# A minibinder for secondary thiamine-phosphate synthase enzyme

The target was secondary thiamine-phosphate synthase enzyme.

Target sequence: MKSHTKYLWFELPRRRGLVRITDEVEAFVRESGLAEGMVLVSAMHITAAVFVNDDEPGLHADIEEWVQRLAPGPSADDRTPGPDYRHHRSGEDNGDAHLKNLLVGHQVILPVTKGKLDLGPWQQVFYYEFDGRRRKRVVLKAIGE

Starting binder sequence: VDTYILVVNPDDPILTEATADDIIAIVDQADEDDTFNFYDLGGRLIVTLTKPEARAYLEALREQARRRAAQQ

All structures and binding effects described here were predicted by computation, and none was measured.

## The binder's strands and helices

The first variant combined T19D in the binder's first helix, N37E in its second strand and P52A in its second helix. It ranked lower than the starting design, which remained the reference, the best design so far. Neither could be placed reliably on the target, so contacts could not explain the loss.

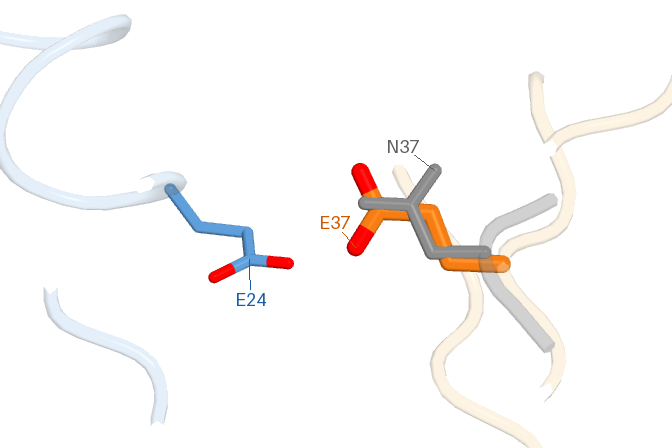
N37E is shown with the target's Glu24; in the close-ups, the old side chain is gray, the new one orange and the target's residues blue. Only one of the repeated predictions is pictured each time, with dashes for its possible hydrogen bonds; the discussion ignores those that don't recur across predictions.

I26E, in the first helix, left predicted affinity about the same and was not kept. Unlike the reference, this variant had a defined position on the target. Its Glu26 lay against the target's Arg135 and formed a salt bridge with it, but also came close to the target's negatively charged Glu11. Attraction and repulsion may have roughly cancelled.

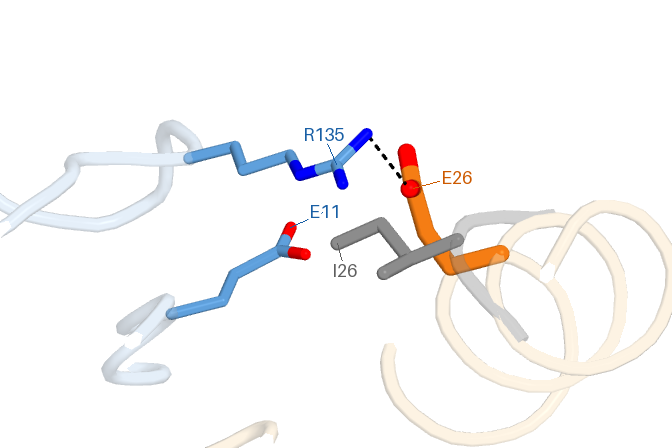
I26E is shown with the target's Glu11 and Arg135.

Pairing V7W in the first strand with N37H in the second made no appreciable difference to the ranking. Both changes introduced larger, ring-bearing side chains, but the binder's placement stayed uncertain, and the reference was retained.

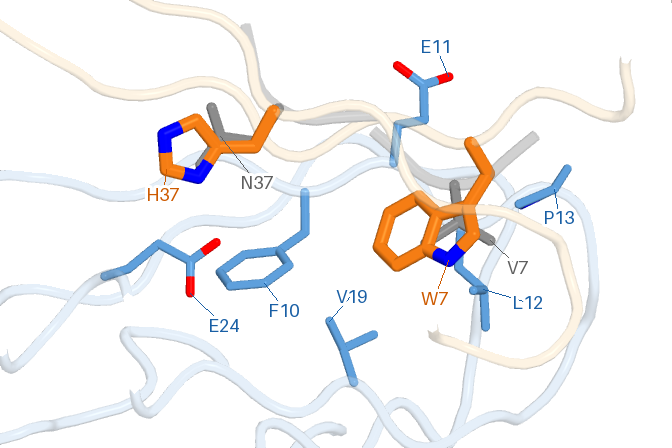
V7W and N37H appear with target residues Phe10 to Pro13, Val19 and Glu24.

With L15V, in the loop before the first helix, predicted binding was essentially unchanged. Valine kept the position hydrophobic while shortening its reach. No dependable model of the complex emerged, and Leu15 stayed in the binder.

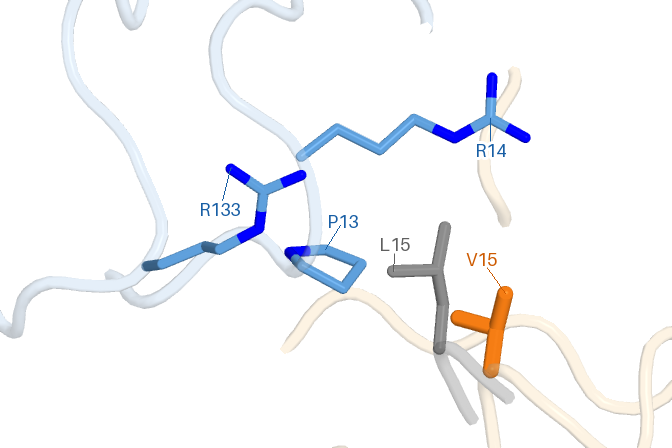
L15V is drawn with the target's Pro13, Arg14 and Arg133.

I5L and V7Y in the first strand, together with Y39W in the second, gave a predicted loss and were dropped. The variant added aromatic bulk to both strands, but without a credible binding geometry there was no telling whether that was the cause.

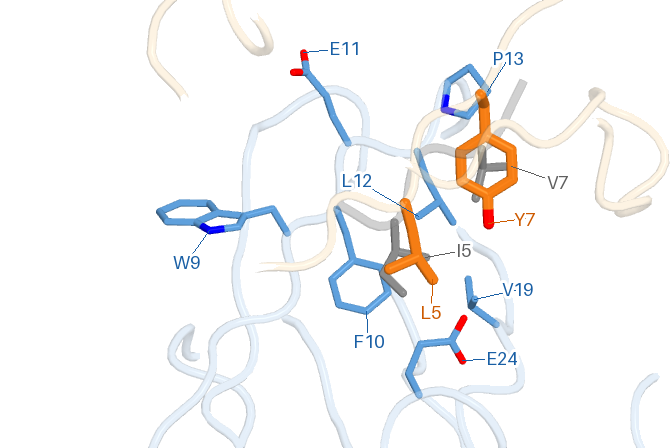
I5L and V7Y appear with target residues Trp9 to Pro13, Val19 and Glu24.

Y4M, alone in the first strand, lowered predicted affinity and was set aside. The binder may have been better served by a flat aromatic ring than by flexible methionine, although no reliable contacts were available to support that inference.

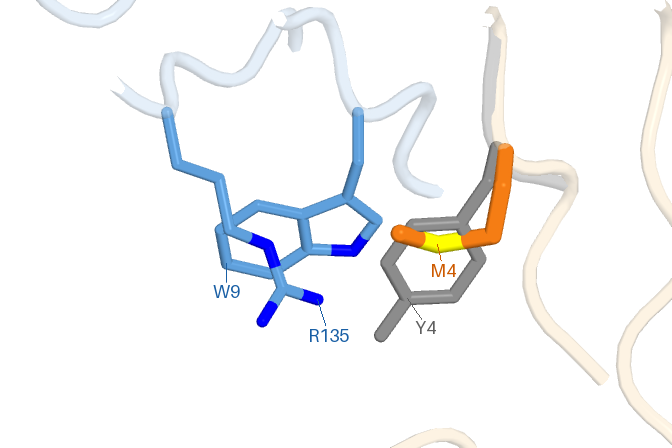
Y4M is shown with the target's Trp9 and Arg135.

The next variant carried I5Q in the first strand, L15I in the loop and Y39N in the second strand, and it ranked lower. Exchanging isoleucine and tyrosine for polar amides removed hydrophobic surface, which could have affected folding or binding. Its position on the target was unresolved, and the starting design remained the reference.

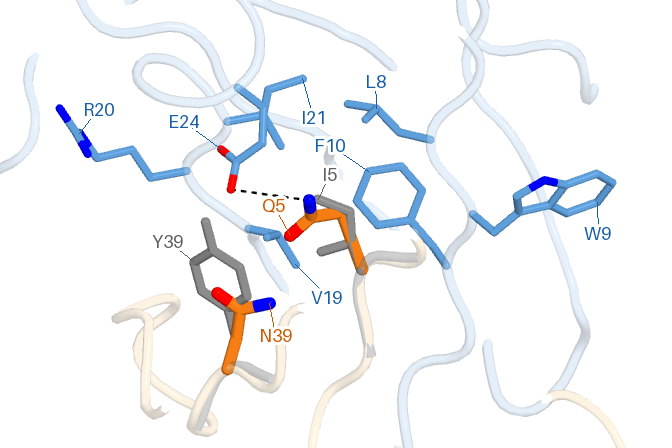
I5Q and Y39N appear with target residues including Leu8, Phe10, Arg20 and Glu24.

## The N-terminus, the first strand and their neighbors

V1G at the N-terminus and I23Y in the first helix produced a large predicted gain, and this variant became the reference. The binder now had a well-defined position, with its first strand paired to the target's strand around Trp9 through backbone hydrogen bonds.

The binder's Gly1 only grazed the target's Lys6, whereas its Tyr23 rested against the target's Glu11 and hydrogen-bonded to that residue's backbone. Tyrosine offers both a broad ring and a hydroxyl group, while isoleucine's side chain cannot form hydrogen bonds. That made I23Y a plausible contributor, but the two changes were not tested separately.

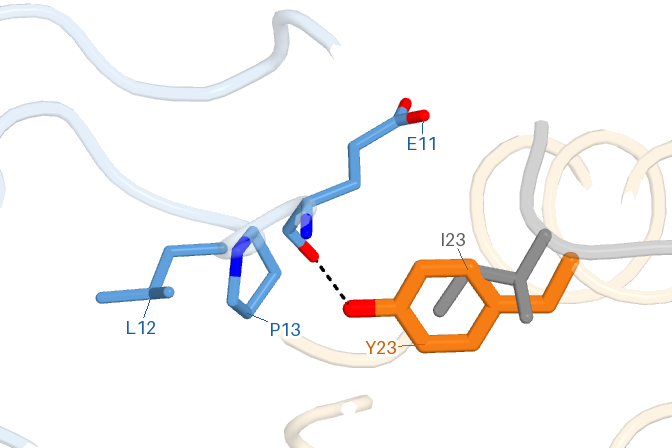
I23Y is shown with the target's Glu11, Leu12 and Pro13.

G1D, I5Y and Y23K together made the modelled interaction much weaker, and none was kept. In the reference, the binder's Ile5 formed a backbone hydrogen bond with the target's Trp9 and nestled against the target's Phe10 and Glu24. The variant no longer had a settled position. Tyrosine may have crowded the strand pairing, and lysine lacked the ring that had met the target's Glu11, but the loss could not be assigned to one change.

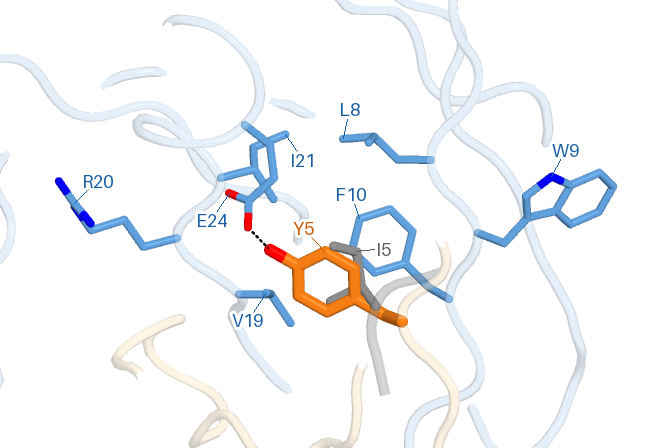
I5Y is drawn with target residues including Leu8, Trp9, Phe10 and Glu24.

Combining V7I and N37Y, one in each strand, sharply lowered predicted affinity, so the reference stood. The binder's Val7 had fitted against the target's Leu12 and Pro13, while its Asn37 had hydrogen-bonded to the target's Glu24. The variant could not be placed with confidence. Both replacements were larger, so one or both sites may have had little room to spare.

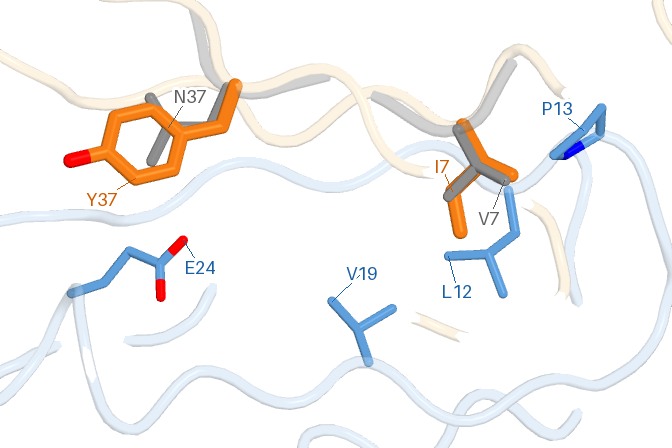
V7I and N37Y appear with the target's Leu12, Pro13, Val19 and Glu24.

T3F, a single change in the first strand, caused a large predicted loss and was discarded. The binder's Thr3 had hydrogen-bonded to the target's Lys6, touched its Leu8 and paired with the backbone of its Tyr7 and Trp9. With phenylalanine, no reliable complex remained. Threonine is small, favors strands and carries a hydroxyl group, so a bulky nonpolar ring probably cost a polar contact and disturbed the pairing.

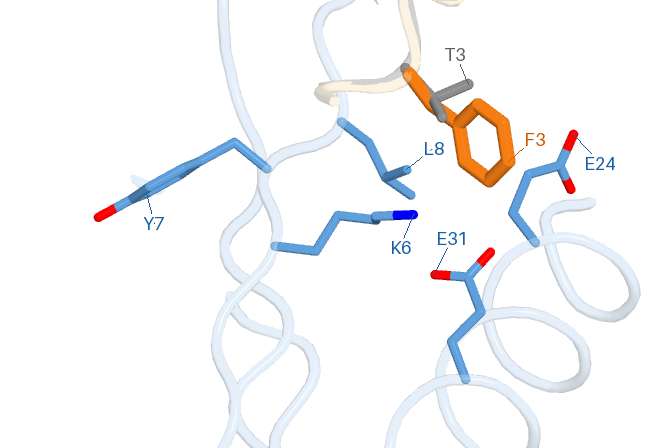
T3F is shown with target residues including Lys6, Tyr7 and Leu8.

## Around the target's Glu11 and Glu24

I26Y, in the first helix, ranked lower and was not carried forward. The binder's Ile26 had leaned against the target's Glu11 and Arg135. Tyrosine preserved those contacts and added a hydrogen bond to Glu11. Elsewhere, the binder's Tyr4 gained contact and a hydrogen bond with the target's Arg135, and the binder's Leu15 reached the target's Pro13. These additions did not explain the loss, a reminder that a busier interface need not rank higher.

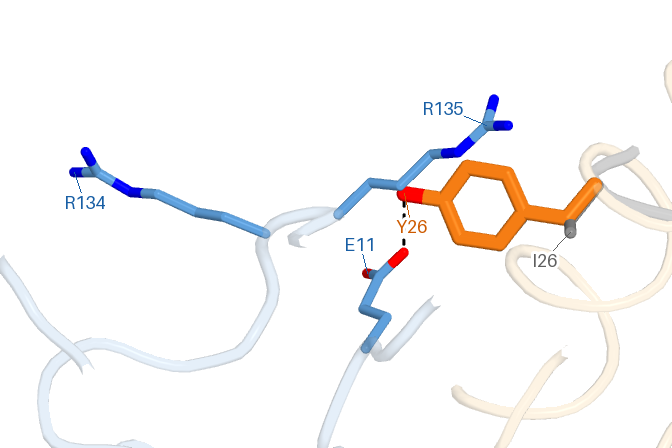
I26Y is drawn with the target's Glu11, Arg134 and Arg135.

Y39K, in the second strand, strengthened predicted binding and entered the reference. The binder's Tyr39 had touched the target's Val19 and hydrogen-bonded to its Glu24 and the backbone of its Arg20. Lysine gave up the Val19 contact, kept the bond to Arg20 and formed a salt bridge with Glu24. The binder's Ile5 also gained contact with the target's Leu8. A flexible, positively charged side chain probably suited this acidic spot better than a neutral ring did.

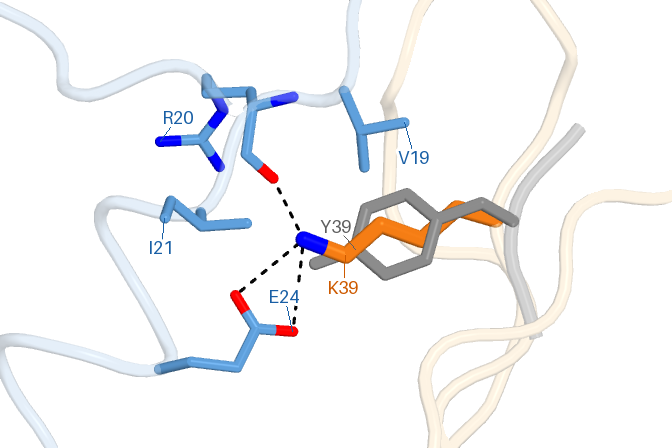
Y39K is shown with the target's Val19, Arg20, Ile21 and Glu24.

D22R, in the first helix, left the modelled interaction about as strong as before and was not adopted. The binder's Asp22 had placed a negative charge near the target's Glu11, and arginine replaced that mismatch with a salt bridge. The contacts did not explain why this brought no gain, although salt bridges often contribute little once the cost of displacing water is paid.

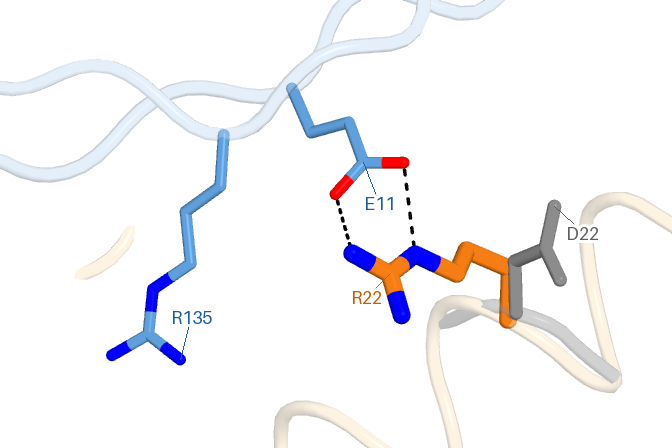
D22R appears with the target's Glu11 and Arg135.

## The first strand, first helix and flanking loops

With I5F in the first strand and I26W in the first helix, predicted binding was far weaker, and both changes were dropped. The binder's Ile5 had sat among the target's Leu8, Phe10 and Glu24, and its Ile26 against the target's Glu11 and Arg135. With large aromatic rings at both positions, the binder lost its defined placement. Crowding was a reasonable inference, though either site could have been responsible.

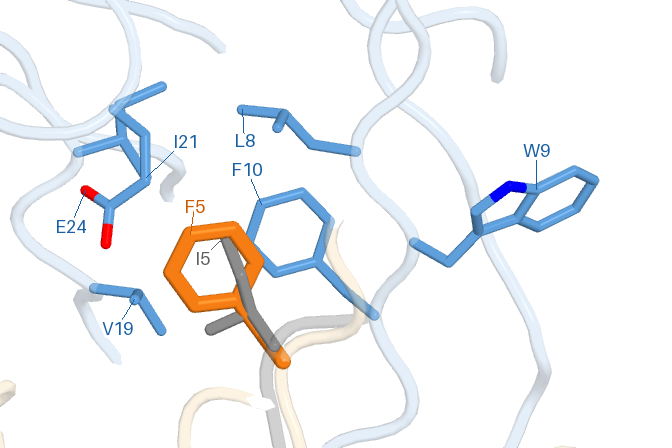
I5F is shown with target residues including Leu8, Phe10, Ile21 and Glu24.

Y23R in the first helix and L41R in the loop after the second strand ranked far lower, leaving the reference as it was. The binder's Tyr23 had engaged the target's Glu11, and its Leu41 had lain against the target's Arg14. The variant's binding geometry was uncertain. Losing the tyrosine ring may have mattered, as may bringing a positive charge next to Arg14.

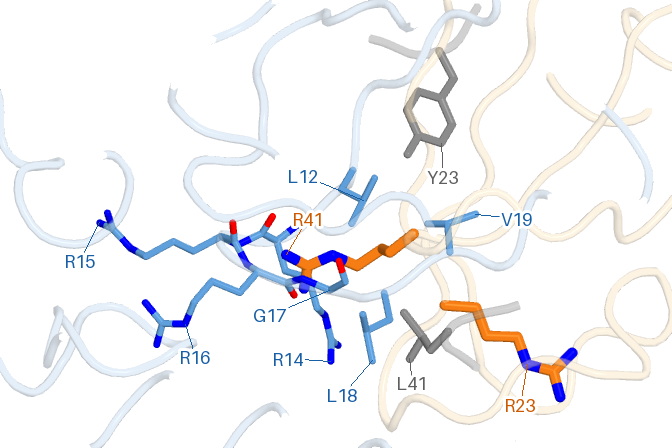
L41R and Y23R are overlaid on the earlier design's pose, with target residues including Leu12, Arg14 and Val19.

D2I near the N-terminus, I5M in the first strand and I14Y in the following loop gave a large predicted loss and were rejected. The binder's Asp2 had touched and hydrogen-bonded to the target's Trp9, its Ile5 had sat within the strand pairing, and its Ile14 had only brushed the target's Arg14. The variant had no trustworthy placement. Possible causes included removing aspartate's polar group and replacing strand-favoring isoleucine with the more flexible methionine.

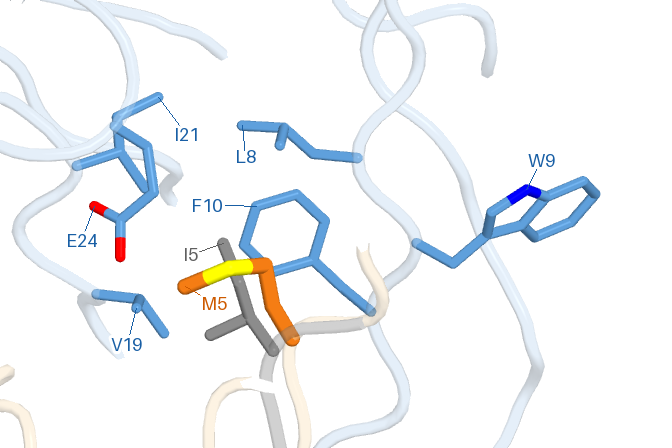
I5M is drawn with target residues including Leu8, Trp9, Phe10 and Glu24.

Y4F, in the first strand, ranked level with the reference, so the binder kept Tyr4. Phenylalanine lay against the target's Trp9 as tyrosine had, suggesting that the hydroxyl group was dispensable. Together with the loss from Y4M, albeit in the starting design, this pointed to the aromatic ring as the useful feature.

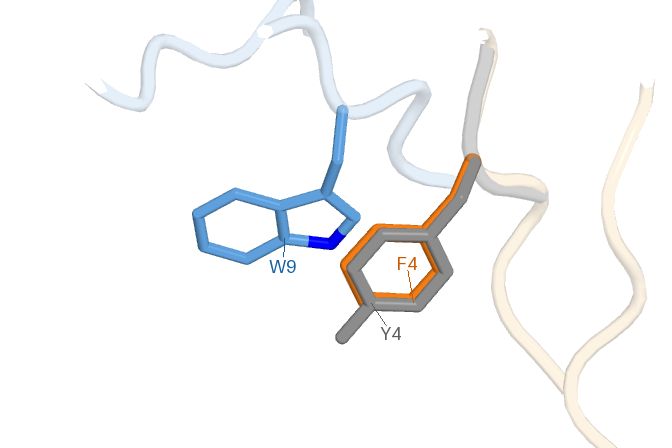
Y4F is shown with the target's Trp9.

L15W in the loop, with D22R and Q29E in the first helix, made predicted affinity much higher, and all three changes were kept. The binder's Leu15 had made no consistent target contact, whereas Trp15 lay against the target's Pro13, a commonly favorable pairing of an aromatic ring with proline. The binder's Arg22 replaced the like-charge encounter at the target's Glu11 with a salt bridge and also touched the target's Arg133. Where the binder's Gln29 had scarcely reached the target's Arg135, Glu29 formed a salt bridge.

The strand pairing also lengthened, as the binder's Ile5 and Val7 gained backbone hydrogen bonds with the target's Glu11. Because D22R alone had been neutral, the gain probably required L15W, Q29E or both, perhaps in cooperation with the arginine.

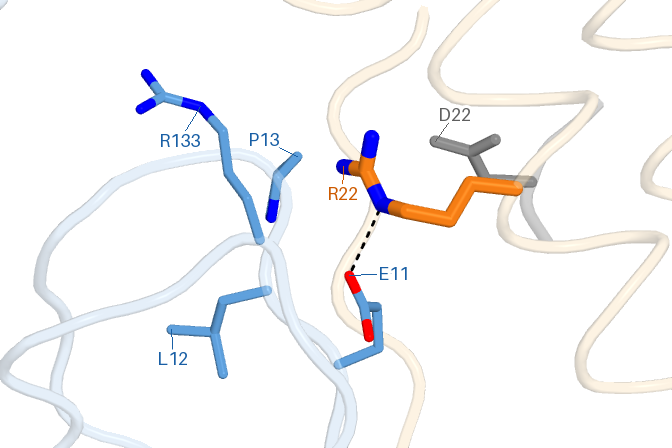
D22R appears with the target's Glu11, Leu12, Pro13 and Arg133.

## The whole interface

That last variant was the best overall. It carried V1G, L15W, D22R, I23Y, Q29E and Y39K, ranked far higher than the starting design and had a confidently predicted interface.

Final binder sequence: GDTYILVVNPDDPIWTEATADRYIAIVDEADEDDTFNFKDLGGRLIVTLTKPEARAYLEALREQARRRAAQQ

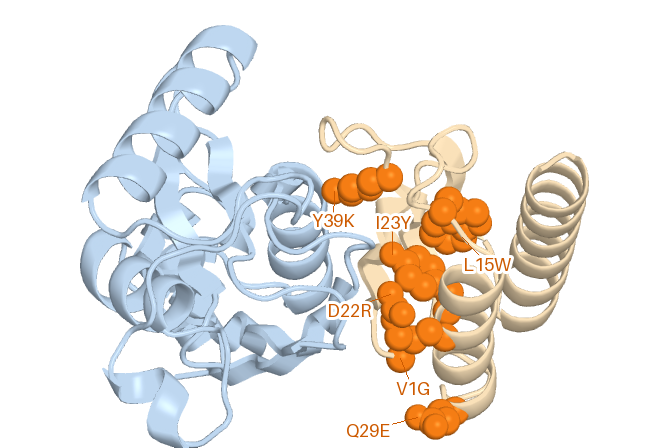
The final complex has the target in pale blue and the binder in pale orange, with side chains that differ from the start as orange spheres.

The predictions favored a binder whose first strand paired with the target's backbone from Tyr7 to Glu11. Along that strand, the best design used compact, beta-branched side chains at Thr3, Ile5 and Val7. An aromatic ring at binder position 4, either tyrosine or phenylalanine, met the target's Trp9, as did the binder's polar Asp2.

Around the strand, the predictions favored complementary charge and well-placed nonpolar surface. The binder's Lys39, the only change shown to give a predicted gain by itself, joined Asn37 in engaging the target's Glu24. In the binder's first helix, Arg22 and Tyr23 faced the target's Glu11, Glu29 faced the target's Arg135, and Ile26 touched both. In the binder's loops, Trp15 covered the target's Pro13, while Ile14 and Leu41 lay against the target's Arg14. Support for most of these choices came from combined changes, so their individual shares remained uncertain.

The clearest things to avoid, each a predicted loss by itself, were phenylalanine at binder position 3, methionine at 4 and tyrosine at 26. Every variant that replaced the binder's Ile5 or Tyr23 also ranked lower, though always alongside other changes. An extra hydrogen bond or salt bridge did not guarantee a predicted gain, and the favored designs made such contacts while keeping the compact side chains of the paired strand.